Q: The target is a YcaO domain-containing protein from Chromatiaceae: MTSELLLHFEESLDAETREDLIARLADQLGVSAETHQSEKPHLMFLPTDPERSPPHRVLAAVREQGYHVRIVDL

The starting antibody Fv, numbered sequentially along each chain, is: VH: QVQLVQSGAEVKKPGASVKVSCKAFGYTSTYNRVHWVRQAPGQGLEWVGWIRPSNGATKYAQKFQGRVTMTRDTSISTAYMELSRLRSDDTAVYYCARRGPAGGSSGFDVWGQGTMVTVSS VL: DIQMTQSPSSVSASVGDRVTIACRASQDIDIILNWYQQRPGKAPQLLIYAASNLQSGVPSRFSGSGSGTDFTLTINSLQPEDFATYYCQQYLTYSVTFGGGTKLEIK

Computed backbone of the complex, before any changes:
Amino acid sequence: MTSELLLHFEESLDAETREDLIARLADQLGVSAETHQSEKPHLMFLPTDPERSPPHRVLAAVREQGYHVRIVDL
Amino acid sequence: QVQLVQSGAEVKKPGASVKVSCKAFGYTSTYNRVHWVRQAPGQGLEWVGWIRPSNGATKYAQKFQGRVTMTRDTSISTAYMELSRLRSDDTAVYYCARRGPAGGSSGFDVWGQGTMVTVSS
Amino acid sequence: DIQMTQSPSSVSASVGDRVTIACRASQDIDIILNWYQQRPGKAPQLLIYAASNLQSGVPSRFSGSGSGTDFTLTINSLQPEDFATYYCQQYLTYSVTFGGGTKLEIK
Repeated sequence: MTSELLLHFEESLDAETREDLIARLADQLGVSAETHQSEKPHLMFLPTDPERSPPHRVLAAVREQGYHVRIVDL
Repeated sequence: QVQLVQSGAEVKKPGASVKVSCKAFGYTSTYNRVHWVRQAPGQGLEWVGWIRPSNGATKYAQKFQGRVTMTRDTSISTAYMELSRLRSDDTAVYYCARRGPAGGSSGFDVWGQGTMVTVSS
Repeated sequence: DIQMTQSPSSVSASVGDRVTIACRASQDIDIILNWYQQRPGKAPQLLIYAASNLQSGVPSRFSGSGSGTDFTLTINSLQPEDFATYYCQQYLTYSVTFGGGTKLEIK
């Protein structure tokens, strides 16, 4: 089952950067891209799957691209 | 090393169309959006739109919607901008520019040399 | 569309001066703003991205600051090659907008 992970970025994200990040993560982790996007420039939803792309692998993949992120508990 | 080379100057009559090319050298990524920006003589920069070469997606400034078409040929690393129904106030230098890669520079880090398009009777 | 207002439209200064150029966005764009330099007859060149990050190869006398709606480009110890026109640019959404430009002239 695919769910959503909410991340806080220290970096400000424009629309092009978000799309590029999602595409790279989809290639790297094999998850389907999701178009649910936050309006806030420091927040982003990303798909996660307990078996394929658990939260720690999503975080690692994002950090590997040079971003400073943390999981946001709602 | 990274370079964008544009087609040569054009002189057109009102009502005609112009197609400007922008060939990329020194990089192979098709994910970098190519933006088009024009500058009328003595005026500022005006954004026209962008194309993403990997999938052909485009976005146009509202002012140009319906008159501009952006295309690409990834086999020759070339982007195109075509502007139709030309009028005298379309006289400008037209630049192509690359948006920098994700996770790095977010600006237009490489610009073409510009293509002068003159529209006159 | 997000409107970008630059001020002043032109400024006269001498070599060695400190010059400040302002850019105001019509809405909150956080730090999603670039600065460009354009010398006469040349294509623009990227100076600063994301409000304050210096592009590779740009001299350290250039700096950018600001967030939200108000942004500033500062040139310390002005050099002869700095006489050019400067543009701010927002890129928050897929649509891009430039400021009207500021022409920096030698006094």

A: All effects described here are computed from the interfaces of predicted structures, not measured.

Q: Does the candidate with heavy p.Tyr31Phe and light p.Ser95Pro lose affinity?

A: No, it gains a great deal of predicted affinity and becomes the working design. Neither position steadily touches the target before or after, so the benefit may be indirect, perhaps through proline stiffening its loop. Among other shifts, heavy Lys59 gains a salt bridge to target Glu19, and light Tyr91 a backbone hydrogen bond to target Ala15.

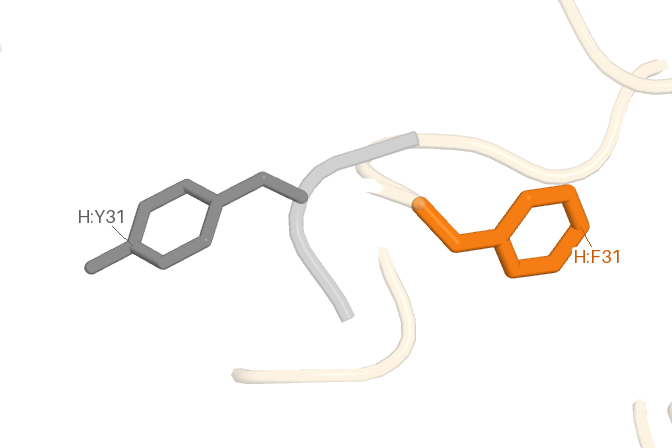
Heavy p.Tyr31Phe, old side chain gray and new orange, with no target residue (otherwise blue) close enough to draw. Throughout, dashed lines are the polar contacts of just the one model drawn; the description keeps to bonds found in a majority of the models.

Q: Suppose heavy p.Arg99Gly were present. Would the binder be poorer?

A: Yes, far poorer in the prediction. Arginine forms a salt bridge with target Asp14 and rests against target Glu16. Glycine offers neither charge nor reach, which probably explains why no reliable pose emerges.

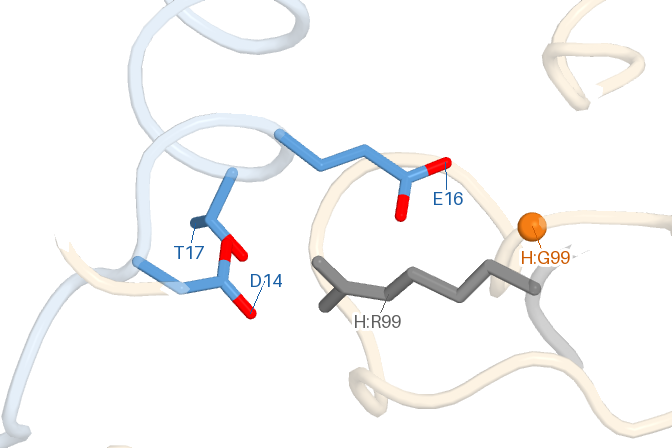
Heavy p.Arg99Gly with target Asp14, Glu16 and Thr17.

Q: How is binding affected by light p.Asp30Leu?

A: Predicted binding falls sharply. Aspartate hydrogen-bonds to target Ser12 and lies against target Pro41. Leucine's side chain cannot make that bond, a plausible reason the candidate has no convincing pose.

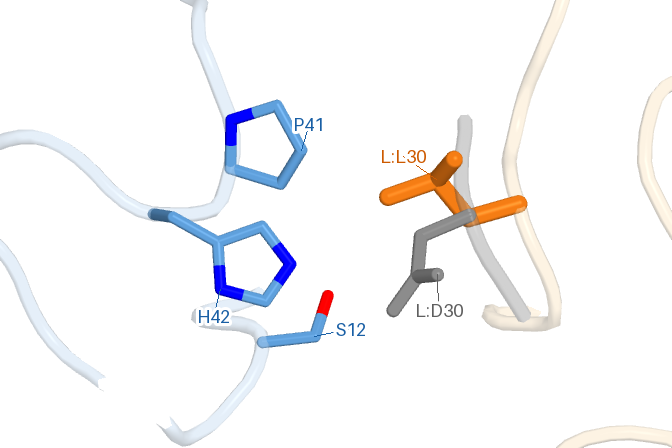
Light p.Asp30Leu with target Ser12, Pro41 and His42.

Q: Is it true that heavy p.Arg33Lys with light p.Tyr94His binds more poorly than the working design?

A: No, it is predicted to bind more strongly, and both substitutions carry forward. Lysine keeps arginine's salt bridges to target Glu16, Glu19 and Asp20, adding a hydrogen bond to the Glu16 backbone. Histidine touches target Ala15, as tyrosine does. Heavy Phe31 now settles against target Asp20, Ala23 and Arg24, which may explain the gain, though neither substitution can be credited alone.

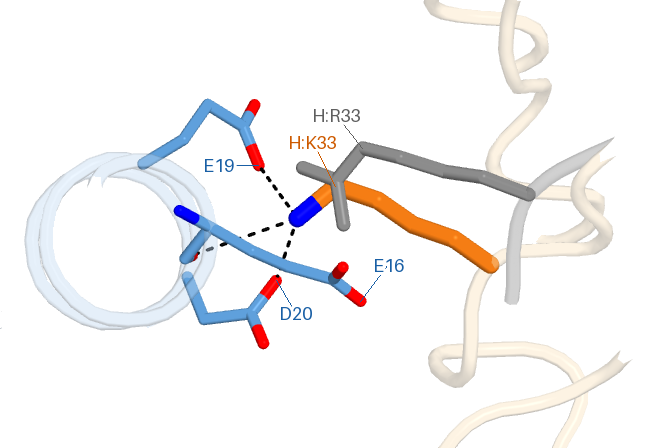
Heavy p.Arg33Lys with target Glu16, Glu19 and Asp20.

Q: Would heavy p.Phe31Val with light p.Asp30Ser make a stronger or weaker binder?

A: Much weaker, as modelled. Serine preserves aspartate's contacts with target Ser12 and Pro41, whereas valine loses the ring's hold on target Asp20, Ala23 and Arg24. That points to valine being too short, without clearing serine.

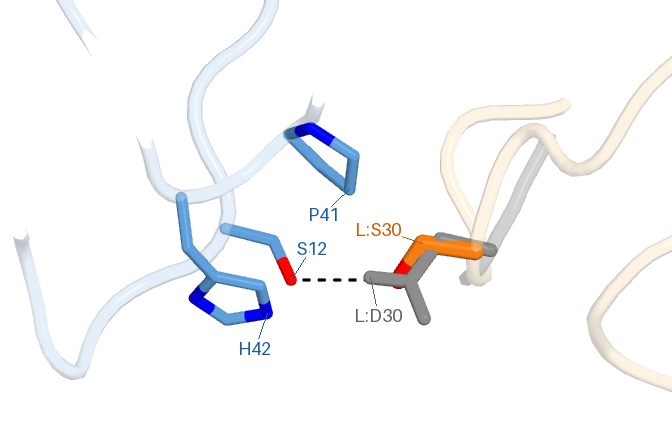
Light p.Asp30Ser with target Ser12, Pro41 and His42.

Q: Does heavy p.Phe31Lys cost affinity?

A: Yes, predicted affinity is lost. Lysine could in principle pair with target Asp20, but it finds no steady contact. This stretch of helix seems better suited to a broad ring than to a flexible, charged chain.

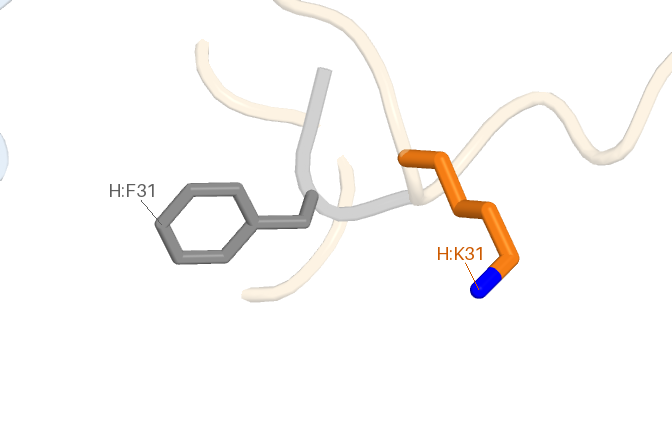
Heavy p.Phe31Lys, with no target residue near enough to draw.

Q: Suppose heavy p.Phe31Glu and light p.Leu92Glu were present. Would binding suffer?

A: Yes, it is expected to suffer greatly. Heavy Glu31 loses the ring's packing, while light Glu92 keeps leucine's backbone hydrogen bond to target Ala15. Both add negative charge near an acidic surface, so repulsion may contribute.

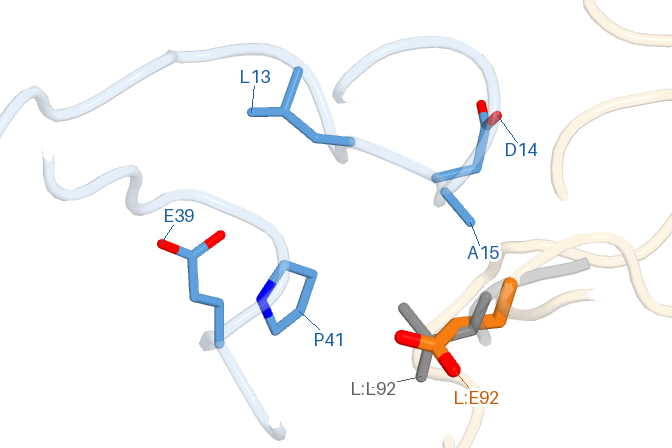
Light p.Leu92Glu with target Leu13, Asp14, Ala15, Glu39 and Pro41.

Q: How do heavy p.Lys33Arg and heavy p.Arg52Gln affect binding?

A: Negatively, by the prediction. Heavy Arg52 forms salt bridges with target Glu19 and Asp20, whereas neutral glutamine only grazes Asp20. Heavy Arg33 pairs with target Glu16 and Asp20 but lacks lysine's links to Glu19 and the Glu16 backbone. Heavy Phe31 also loses its packing, so several losses may add up.

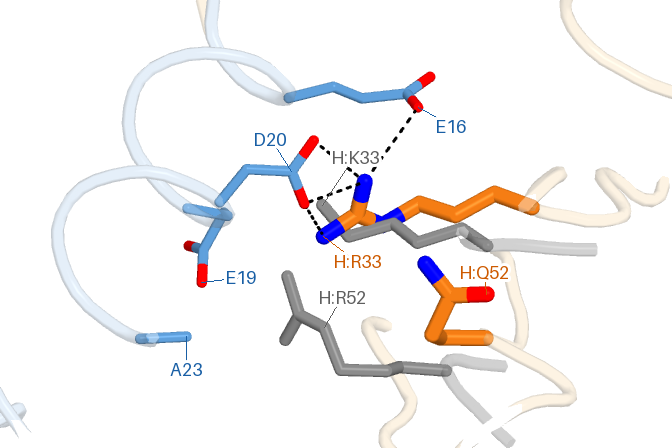
Heavy p.Lys33Arg and p.Arg52Gln with target Glu16, Glu19, Asp20 and Ala23.

Q: Is it true that heavy p.Lys33Leu weakens binding?

A: No, computed binding is stronger, and this becomes the working design. Leucine gives up lysine's salt bridges and hydrogen bond but still lies against target Glu16. Heavy Lys59 regains its salt bridge to target Glu19, while heavy Arg52 trades its own for a hydrogen bond to that residue's backbone and touches target Ala23. With these neighbours serving the acids, a charge at heavy position 33 may not repay the cost of shedding its water.

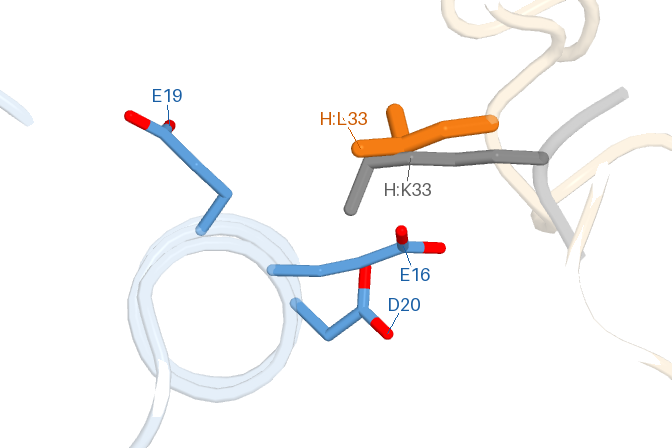
Heavy p.Lys33Leu with target Glu16, Glu19 and Asp20.

Q: With heavy p.Arg52Trp and light p.Gln27Lys, would you call the result stronger or weaker?

A: Far weaker in the prediction, with a shifted pose. Tryptophan covers target Glu19, Asp20 and Ala23 but replaces neither arginine's hydrogen bond nor its salt bridge. Light Lys27 loses glutamine's hydrogen bond to target Glu39, despite having a complementary charge. Either loss could matter.

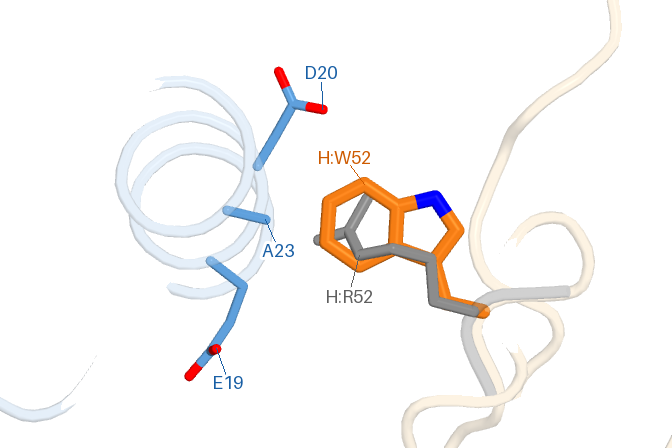
Heavy p.Arg52Trp with target Glu19, Asp20 and Ala23.

Q: Does the heavy p.Arg52Lys candidate lose affinity?

A: Yes, predicted affinity drops steeply. Lysine keeps the hydrogen bond to the target Glu19 backbone but loses target Asp20 and Ala23, and heavy Lys59 loses its salt bridge too. Positive charge alone appears insufficient; arginine's flat, branched tip can engage several partners at once.

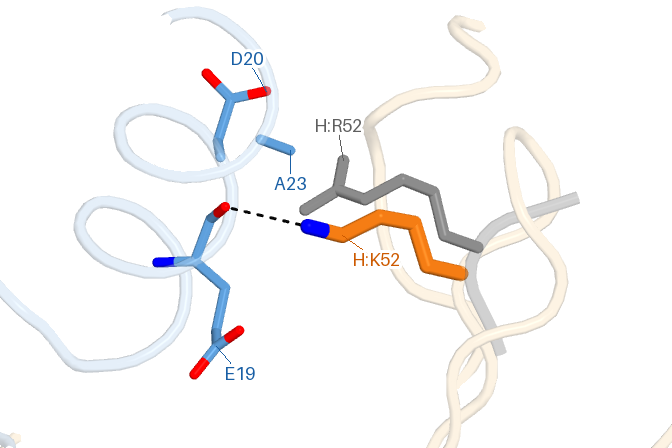
Heavy p.Arg52Lys with target Glu19, Asp20 and Ala23.

Q: Suppose heavy p.Arg52Gln came with light p.Thr93Ile. Would the binder be poorer?

A: Yes, it is modelled as much poorer. Glutamine retains only arginine's contact with target Ala23, while isoleucine touches target Glu39 as threonine does. The lost polar bonds at heavy position 52 are the likelier cause.

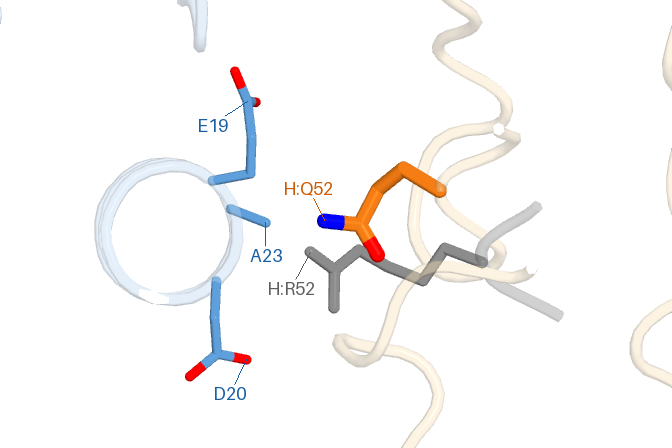
Heavy p.Arg52Gln with target Glu19, Asp20 and Ala23.

Q: How is binding affected by heavy p.Leu33Ile with heavy p.Arg52Leu?

A: Very negatively in the prediction, and there is no dependable pose to inspect. Leucine cannot supply arginine's bonds to target Glu19 and Asp20. Whether isoleucine's different branching also disturbs packing against target Glu16 remains unclear.

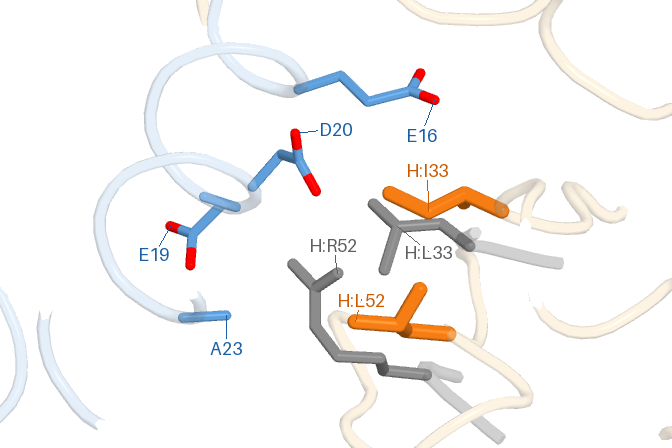
Heavy p.Arg52Leu and p.Leu33Ile with target Glu16, Glu19, Asp20 and Ala23.

Q: Is it true that heavy p.Trp50Asn with light p.Tyr91His binds more poorly?

A: Yes, predicted binding is far poorer. Asparagine swaps tryptophan's packing against target Glu19 for a hydrogen bond to target Glu16. Histidine hydrogen-bonds to target Asp14 but loses tyrosine's packing there and its backbone bond to target Ala15. The new bonds apparently cannot make up for the larger rings.

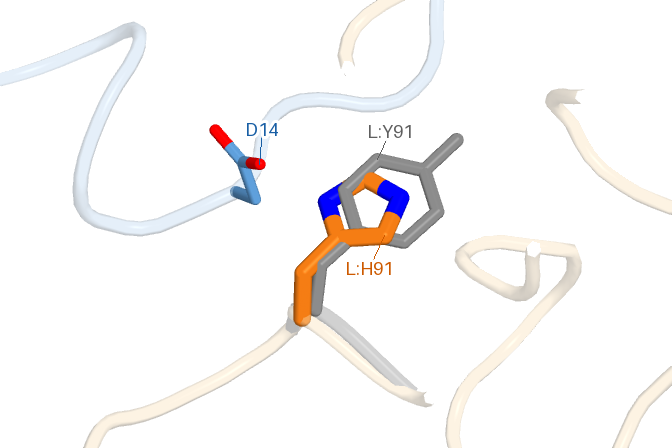
Light p.Tyr91His with target Asp14.

Q: Would heavy p.Arg52Lys with heavy p.Ser106Thr be stronger or weaker?

A: Much weaker, as computed. Lysine forms a salt bridge with target Glu19 in place of arginine's wider network. Threonine, like serine, only brushes target Asp14. Since this lysine is damaging alone, it probably accounts for most of the drop.

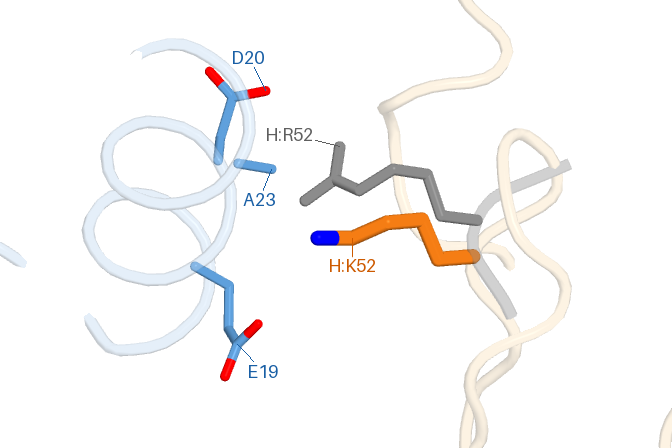
Heavy p.Arg52Lys with target Glu19, Asp20 and Ala23.

Q: Does the candidate with light p.Asp30Met and light p.His94Met lose affinity?

A: Yes, the predicted loss is large. Methionine is ill suited to replace aspartate's hydrogen bond to target Ser12, and may not match histidine's fit against target Ala15 and Glu19. The new pose is too uncertain to show what happens at either site.

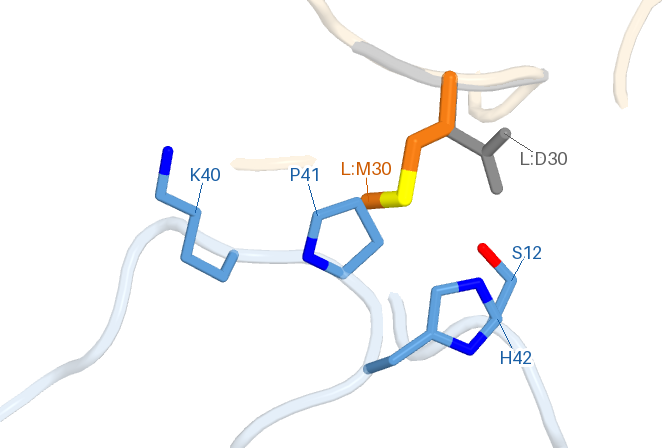
Light p.Asp30Met, laid onto the working design's pose, with target Ser12, Lys40, Pro41 and His42.

Q: Suppose heavy p.Arg52Asn and heavy p.Arg99His were present. Would binding be poorer?

A: Yes, it is expected to be far poorer, and no trustworthy pose appears. The arginines pair with target Asp20 and Asp14, respectively. Their shorter, largely neutral replacements probably cannot sustain those salt bridges.

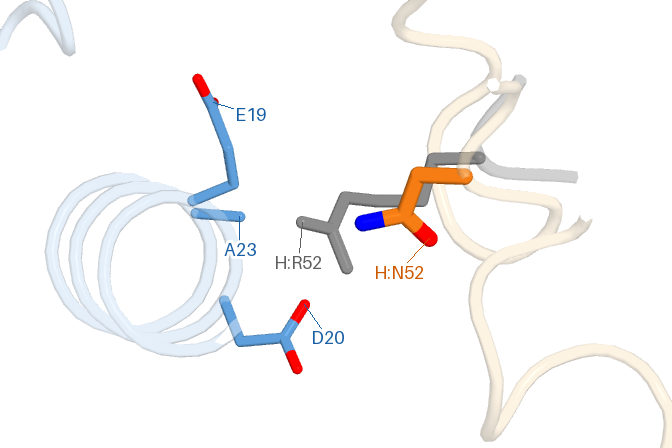
Heavy p.Arg52Asn, laid onto the working design's pose, with target Glu19, Asp20 and Ala23.

Q: Which design is best overall?

A: The one carrying heavy p.Tyr31Phe and p.Arg33Leu with light p.Tyr94His and p.Ser95Pro. It is predicted to bind far better than the start, with moderate confidence in its interface. Its sequence is: VH: QVQLVQSGAEVKKPGASVKVSCKAFGYTSTFNLVHWVRQAPGQGLEWVGWIRPSNGATKYAQKFQGRVTMTRDTSISTAYMELSRLRSDDTAVYYCARRGPAGGSSGFDVWGQGTMVTVSS VL: DIQMTQSPSSVSASVGDRVTIACRASQDIDIILNWYQQRPGKAPQLLIYAASNLQSGVPSRFSGSGSGTDFTLTINSLQPEDFATYYCQQYLTHPVTFGGGTKLEIK

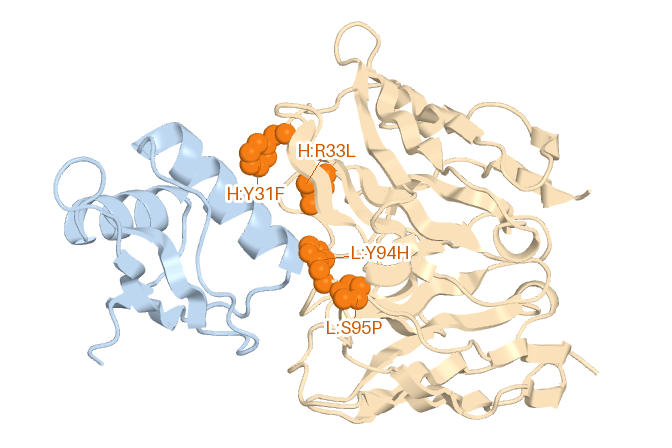
The final complex, target pale blue and binder pale orange, with side chains that differ from the start as orange spheres.

Q: What does this target want from a binder?

A: The predictions favor arginines at heavy positions 52 and 99, facing target Asp20 and Asp14, and a small hydrogen-bonding side chain at light position 30, preferably aspartate, facing target Ser12. Along the target helix they favor packing from heavy Phe31 and Leu33, even beside acidic residues. Heavy Trp50 and light Tyr91, His94 and Pro95 also look worth keeping, though that evidence comes only from paired substitutions.

They argue against replacing heavy Arg52, even with lysine, stripping away heavy Arg99, making light position 30 hydrophobic, or putting a small or charged residue at heavy position 31. This acidic surface appears to reward precisely placed positive charges supported by close packing.